The target is [Ribosomal protein bS18]-alanine N-acetyltransferase from Ferrimonas aestuarii.

Target sequence: MGNVVETIMNIEFFPFEQFPMAALLEIESACHPFPWTEAVLSGCQGQGYDFVVAAIKGKPIGYYITHRVLDEATLMNICVHPNHQGKGYGGQLLQNALERLKRHSITHCFLEVRASNKGAGALYQKLGFLLIDKRKGYYRTNGEREDALVMSLQLQ

Starting binder sequence: QDKFEDKILELKNGKKVSVKVRYRKGKKPRIIAQPKFYDEEKGPFPNPSEEAYKEAQELVEKE

Predicted structure:
């Protein structure tokens, strides 16, 4: 039984300004149980911000947002629309983000992720992020709270 | 050798931000996660304000 998957090499990356905010908000709402508001998402621009959209044939499918301060950065947000998950695009988004940070001479990238988000955690570990701490009860989960894992990657 | 500490800081406008601070010997303390507004019911939310970040970093350095 042959099983050929051929889709993962056709995404392109663009600055977020090339897409309507409504399209990006749709992705945000589909990806996160507590999505950012339009004001928060659209405010991720200007000094030190990189807001980069992944698209297939001009259609946005995901994005990442990083914020650089001095020689360090934070991965603020990353998502792939559920209709496009499971195809390696999350890893391509993250790799694009890290390469951009390296071009800006960033030495360390930090992030926070829900402890229950095993898929994202595994992806981060595969790319070399290490657990450095936890923040107890940081995130909401349907009337309860969940720990955040704080992870760091040295880019050198 | 790095030490990390969670802090909730109150800004001049009365809003609270939640940060993780890195302490490294011989260096000023440094916020390693962007400050987020603290909401007792909903928890912290991202705040991309550069002014809030700078104020929070100054507060951490005064300790």

All structures and binding outcomes here are computed predictions, not experimental measurements.

Under Y53I, the binder's predicted affinity moves downward. Tyr53, on the binder's helix, packs against the target's Val69, but with isoleucine the complex cannot be modelled reliably. A shorter, branched side chain may fail to cover the surface that the ring reaches.

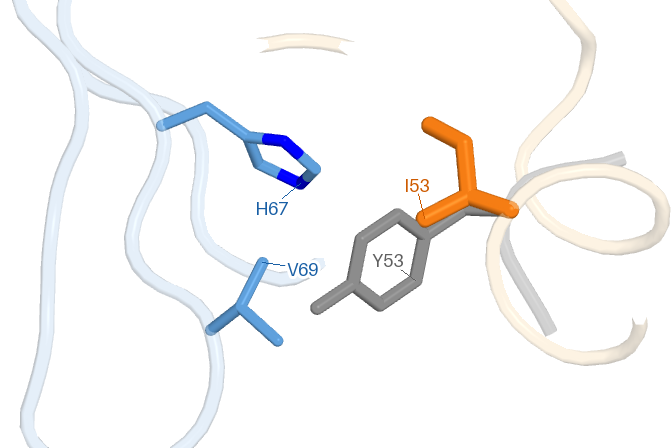
Y53I beside the target's His67 and Val69, with the old side chain in gray, the new one in orange and target residues in blue. In every panel, a dashed line is a polar contact in that particular model; the discussion ignores those that don't recur across predictions.

The binder is altered by Y23R, and its modelled grip stays about the same. Neither residue at this second-strand position makes steady contact with the target. The binder's Arg30 loses a hydrogen bond to the backbone of the target's Val69, at no apparent cost.

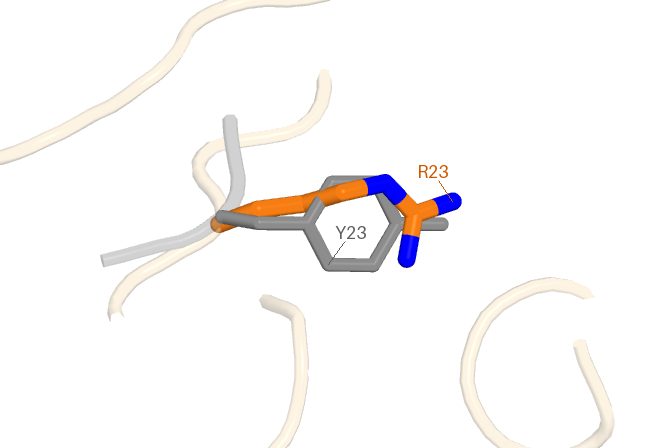
Y23R, with no target residue close enough to draw.

The Q34K variant is predicted to associate less readily than the current lead, still the starting design. Gln34, in a binder loop, hydrogen-bonds to the target's His67 and packs against it and Met76. With lysine, the binder's placement is uncertain, so the contacts cannot explain the decline.

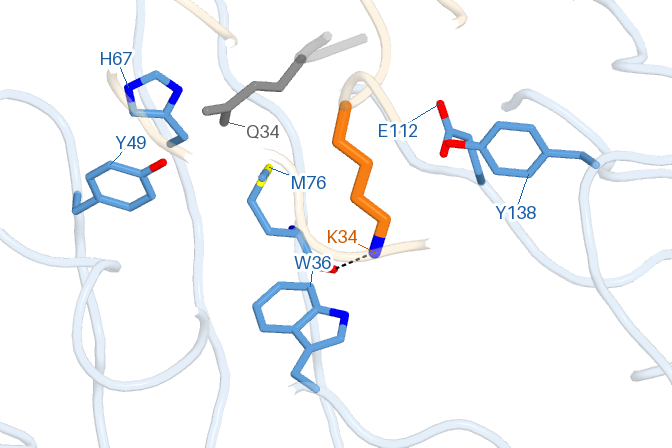
Q34K amid target residues including Tyr49, His67 and Met76.

Modelled with the target, the I32W variant appears to be a weaker binder. Ile32, in the same loop, rests against the target's Phe110, and tryptophan yields no dependable arrangement. Its large rings may be too bulky for this spot.

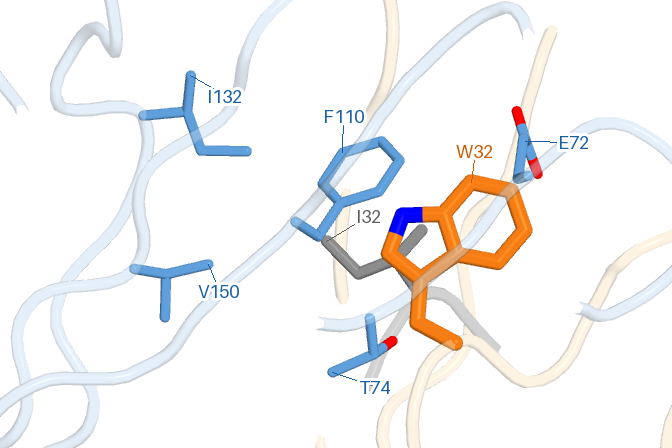
I32W near the target's Thr74, Phe110 and Ile132.

With R30F, computed affinity hardly moves. The binder's loop residue Arg30 forms salt bridges with the target's Asp71 and Glu72, hydrogen-bonds to the Val69 backbone and packs on Leu70 and Glu72. Phenylalanine keeps only the packing, which suggests that a suitable ring can make up for the polar contacts.

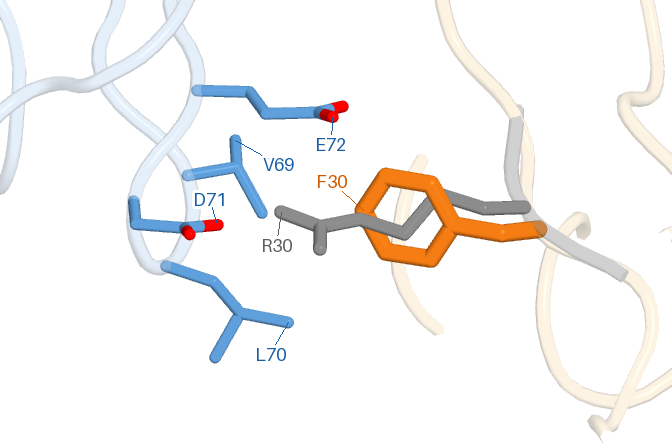
R30F beside the target's Val69, Leu70, Asp71 and Glu72.

P44M loosens the binder's predicted grip. Pro44 lies against the target's Tyr138, whereas the methionine variant has no trustworthy bound structure. Proline restricts the backbone as well as offering a nonpolar face, so a flexible replacement may unsettle this binder loop.

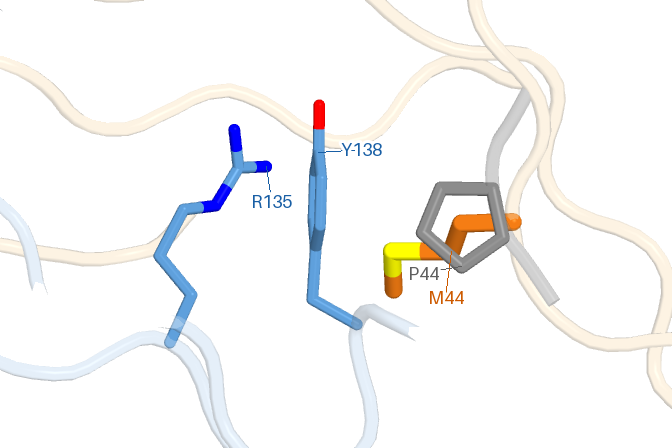
P44M near the target's Arg135 and Tyr138.

The R22W variant is expected to associate about as readily as the current lead. On the binder's second strand, Arg22 pairs with the target's Glu72. Tryptophan instead packs against Glu72, His108 and Phe110, while the binder's Arg24 takes over the salt bridge and its Lys20 loses packing on the target's Asp133. These exchanges seem to balance.

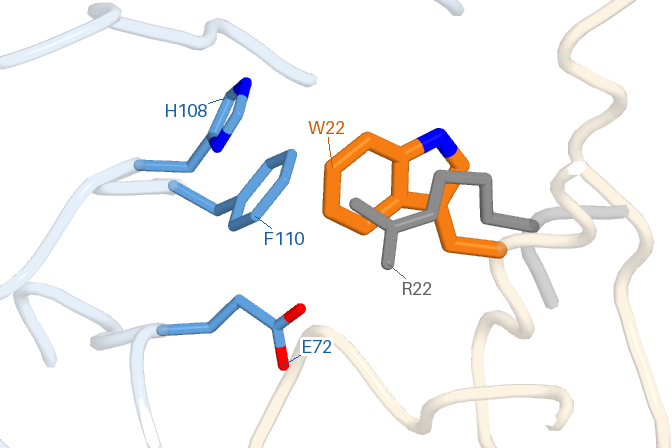
R22W with the target's Glu72, His108 and Phe110.

The R30Y variant looks like a weaker binder in the model. Arginine's contacts with the target's Val69 to Glu72 give way to an uncertain placement. Tyrosine differs from the tolerated phenylalanine by only a hydroxyl, and the contacts do not reveal why that matters.

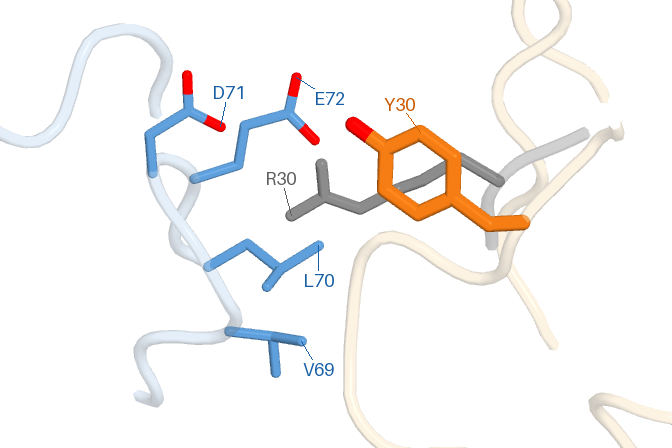
R30Y near the target's Val69, Leu70, Asp71 and Glu72.

Under Q34L, predicted affinity is roughly unchanged. Leucine cannot make glutamine's hydrogen bond to the target's His67, though it could in principle pack on Met76. The modelled arrangement is too uncertain to show whether it does.

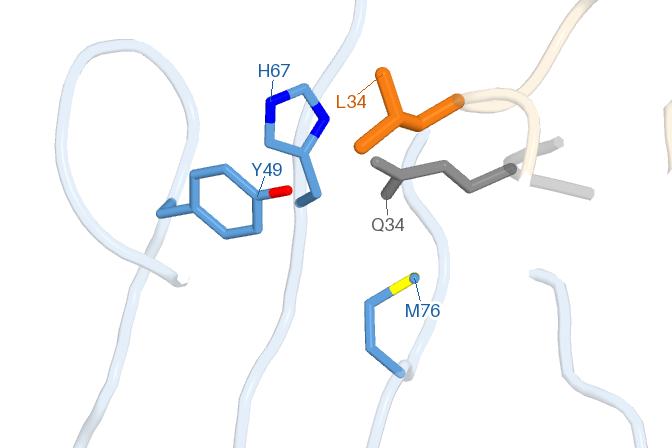
Q34L near the target's Tyr49, His67 and Met76.

The binder is altered by Y53W, which leaves its computed grip much as it was. Tryptophan packs on the target's Val69 just as tyrosine does. Together with the isoleucine result, this suggests that the helix position benefits from a broad aromatic face.

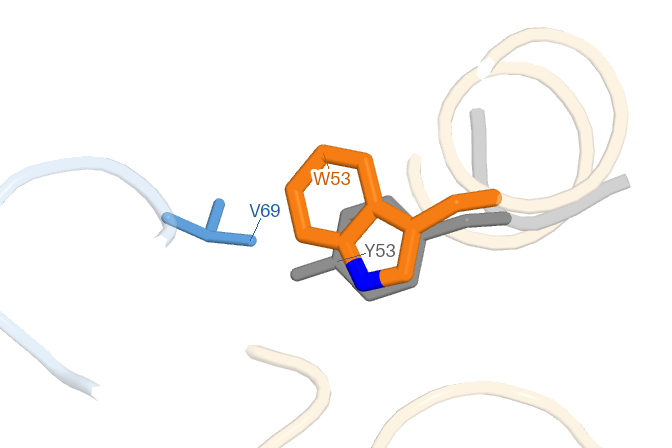
Y53W beside the target's Val69.

The K42W variant is predicted to associate less readily than the current lead. Lys42, in a binder loop, packs against the target's Arg140 and shares a backbone hydrogen bond with it. Tryptophan could in principle keep that bond, but the complex becomes ill-defined, perhaps because its bulk disturbs the loop.

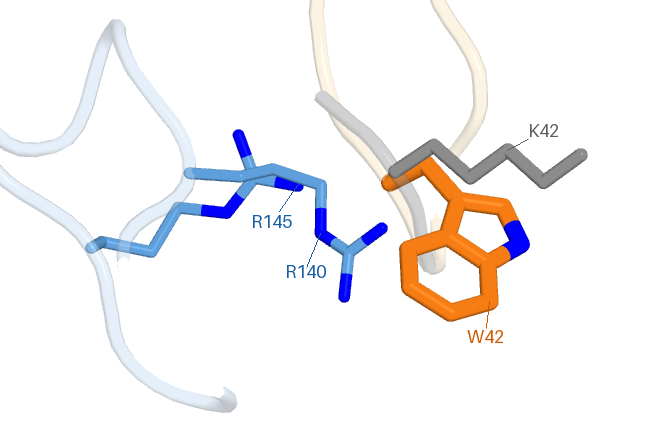
K42W near the target's Arg140 and Arg145.

In the modelled complex, the D39N variant seems a weaker binder. The binder's loop residue Asp39 only grazes the target's Arg145, and asparagine gives no reliable structure. Removing a negative charge near an arginine could matter, but so faint a contact does not establish the cause.

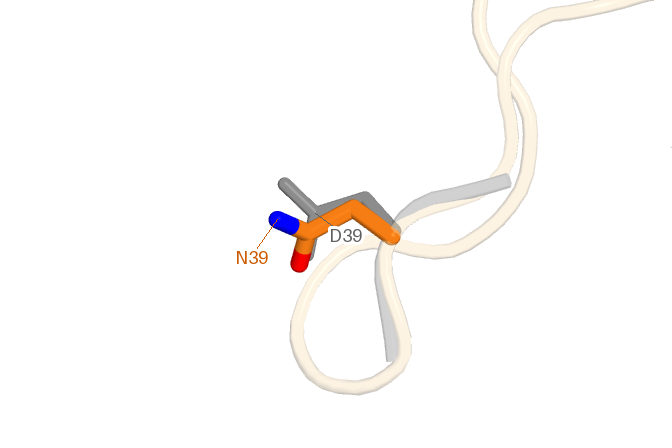
D39N, with no target residue near enough to be shown.

With R30A, predicted affinity falls. Alanine has neither arginine's charge for the target's Asp71 and Glu72 nor its reach toward Leu70, and the binder's position becomes doubtful. A substantial side chain seems useful here, although tyrosine shows that size alone is not enough.

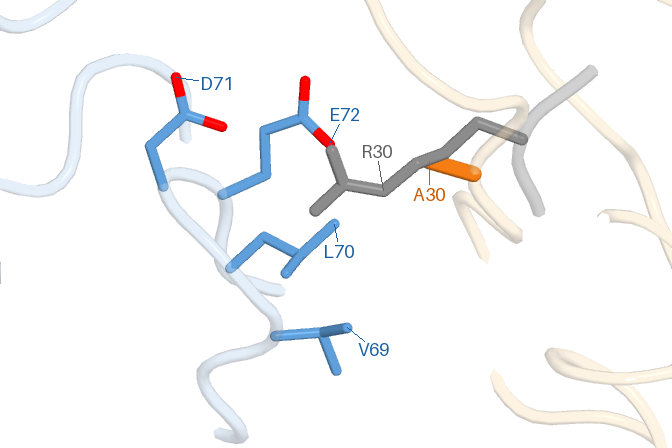
R30A facing the target's Val69, Leu70, Asp71 and Glu72.

K36S keeps the binder's modelled grip about level. Lys36, on the binder's third strand, makes a salt bridge with the target's Glu112 and both hydrogen-bonds to and packs on Tyr138. Serine is short and uncharged, so these contacts may be dispensable, but its complex is too poorly defined to be sure.

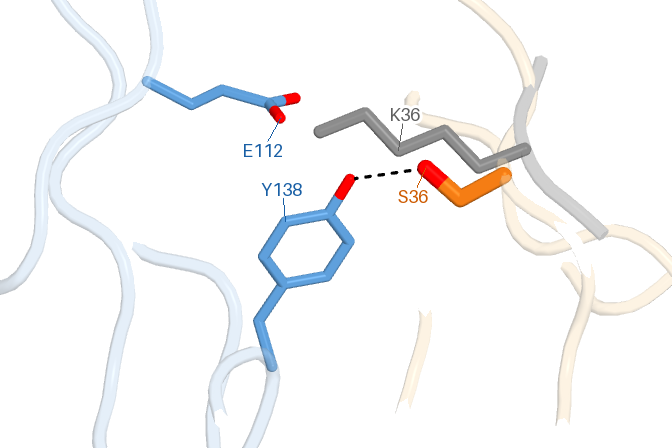
K36S near the target's Glu112 and Tyr138.

The K20Y variant is expected to associate about as readily as the current lead. Lys20, on the binder's second strand, packs on the target's Asp133, Arg135 and Val150, pairing with the aspartate but lying near the arginine's like charge. Tyrosine keeps the packing and hydrogen-bonds to Asp133. Losing both an attraction and a repulsion plausibly evens out.

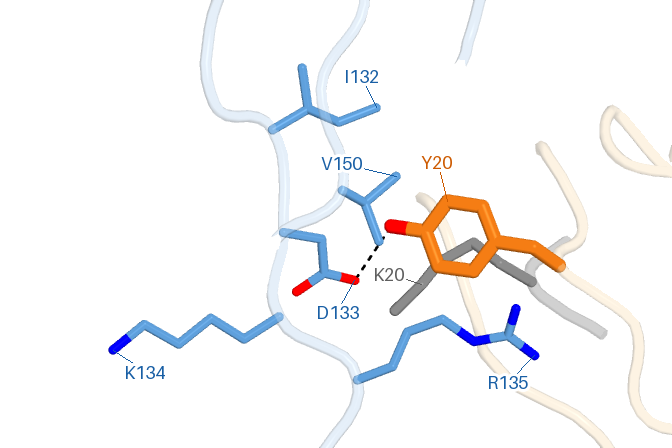
Close-up of K20Y with the target's Asp133, Arg135 and Val150.

Modelled in complex, the R22L variant appears to bind more weakly. Leucine cannot form arginine's salt bridge with the target's Glu72, and no clear binding arrangement emerges. It may be too small to compensate through packing as tryptophan seems to.

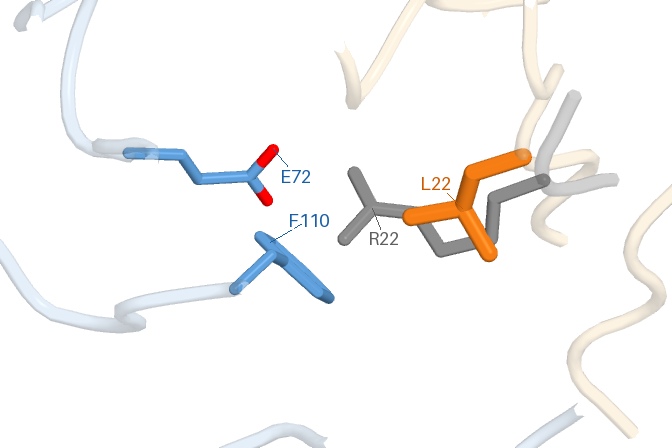
R22L near the target's Glu72 and Phe110.

Under A33L, predicted affinity rises sharply. The binder's loop residue Ala33 merely brushes the target's Thr74, Glu112 and Arg135, whereas leucine packs against Phe110, Leu111, Glu112 and Val150. It probably fills a largely nonpolar space on the target's strands that alanine leaves open. The binder's Glu40 also gains a salt bridge with the target's Arg145. This variant becomes the current lead.

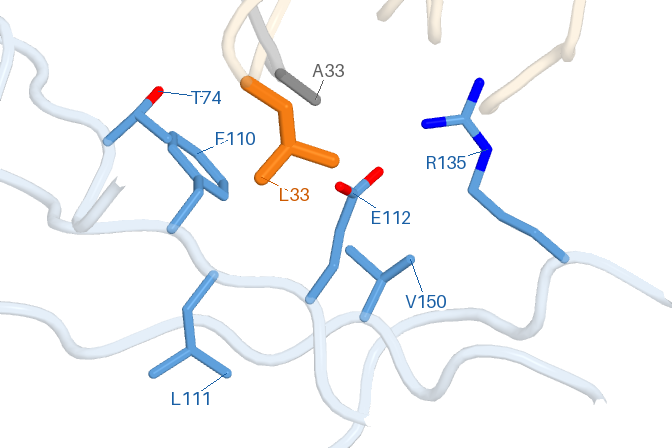
A33L among the target's Phe110, Leu111, Glu112 and Val150.

The current lead is altered by I32T, and its predicted grip is greatly loosened. Threonine still packs on the target's Phe110 and adds a hydrogen bond to Glu72. The binder's Phe4 and Arg22 gain packing on the target's Phe110 and Glu72 respectively, while its Asp6 loses packing on Arg135. The added contacts evidently do not compensate, perhaps because a smaller, polar side chain covers Phe110 less well. The current lead keeps Ile32.

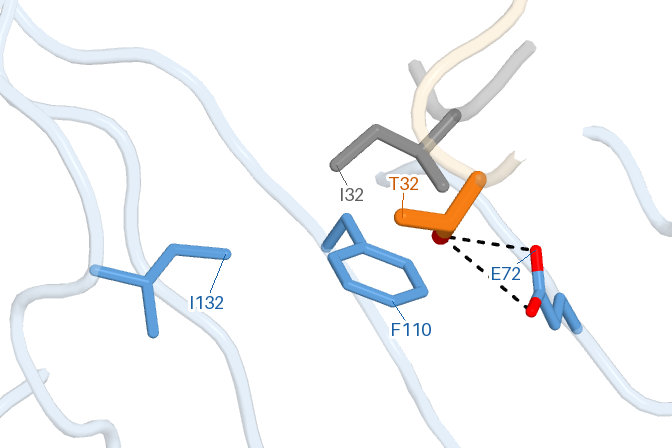
I32T with the target's Glu72, Phe110 and Ile132.

With Leu33 in place, the Q34K variant is predicted to associate far more readily than the current lead. Glutamine here hydrogen-bonds to the target's His67 and packs on Met76. Lysine reaches Tyr49 with a hydrogen bond, packs along His67, Thr74 and Met76, and shares a backbone hydrogen bond with Thr74. The binder's Asn47 also gains a hydrogen bond to Tyr49, while its Glu40 loses the salt bridge with Arg145.

The same mutation lowered predicted affinity in the starting design, so its value depends on the neighbouring residue. Leu33 may seat the loop so that lysine's long chain can lie along the target with its polar tip at Tyr49. The mutation is carried forward.

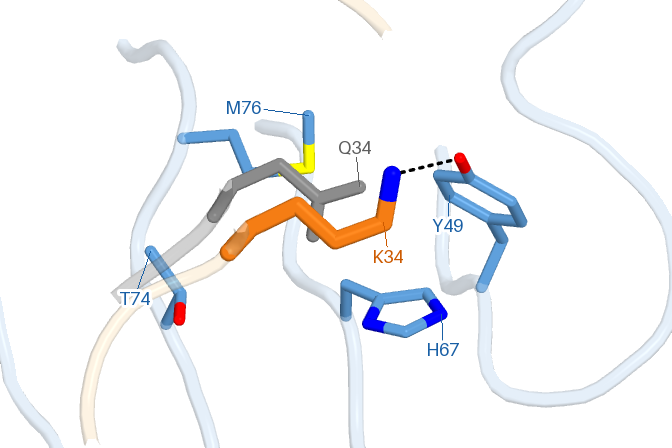
Q34K with the target's Tyr49, His67, Thr74 and Met76.

The best design overall is A33L+Q34K, with a confidently modelled interface and far stronger predicted binding than the start.

Final binder sequence: QDKFEDKILELKNGKKVSVKVRYRKGKKPRIILKPKFYDEEKGPFPNPSEEAYKEAQELVEKE

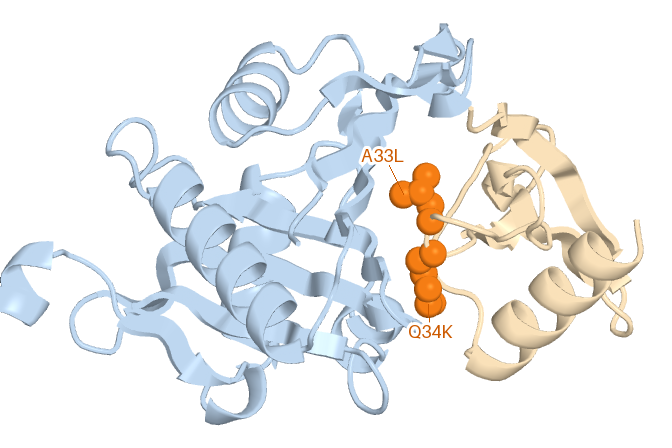
The final complex, with the target in pale blue, the binder in pale orange and the mutated side chains as orange spheres.

Against this target, the predictions favor a well-fitted loop at binder positions 32 to 34: isoleucine against the target's Phe110, leucine in the space lined by Phe110, Leu111, Glu112 and Val150, and lysine running past His67, Thr74 and Met76 to Tyr49. That lysine is favored only alongside Leu33, and both tryptophan and threonine are disfavored at 32.

Around this core, where mutations were tested only in the starting design, the predictions favor an aromatic residue at binder position 53 for the target's Val69, and keeping the binder's Asp39, Lys42 and Pro44 near the target's Tyr138, Arg140 and Arg145. The target's acidic Asp71 and Glu72 suit arginines at binder positions 22 and 30. Tryptophan at 22 or phenylalanine at 30 does about as well, but leucine at 22 and alanine or tyrosine at 30 are disfavored. Position 20 accepts lysine or tyrosine against the target's Asp133 and Arg135. Overall, the predictions reward filling the underused space at position 33 and then tuning its neighbour, while trading existing salt bridges for other contacts brings no gain.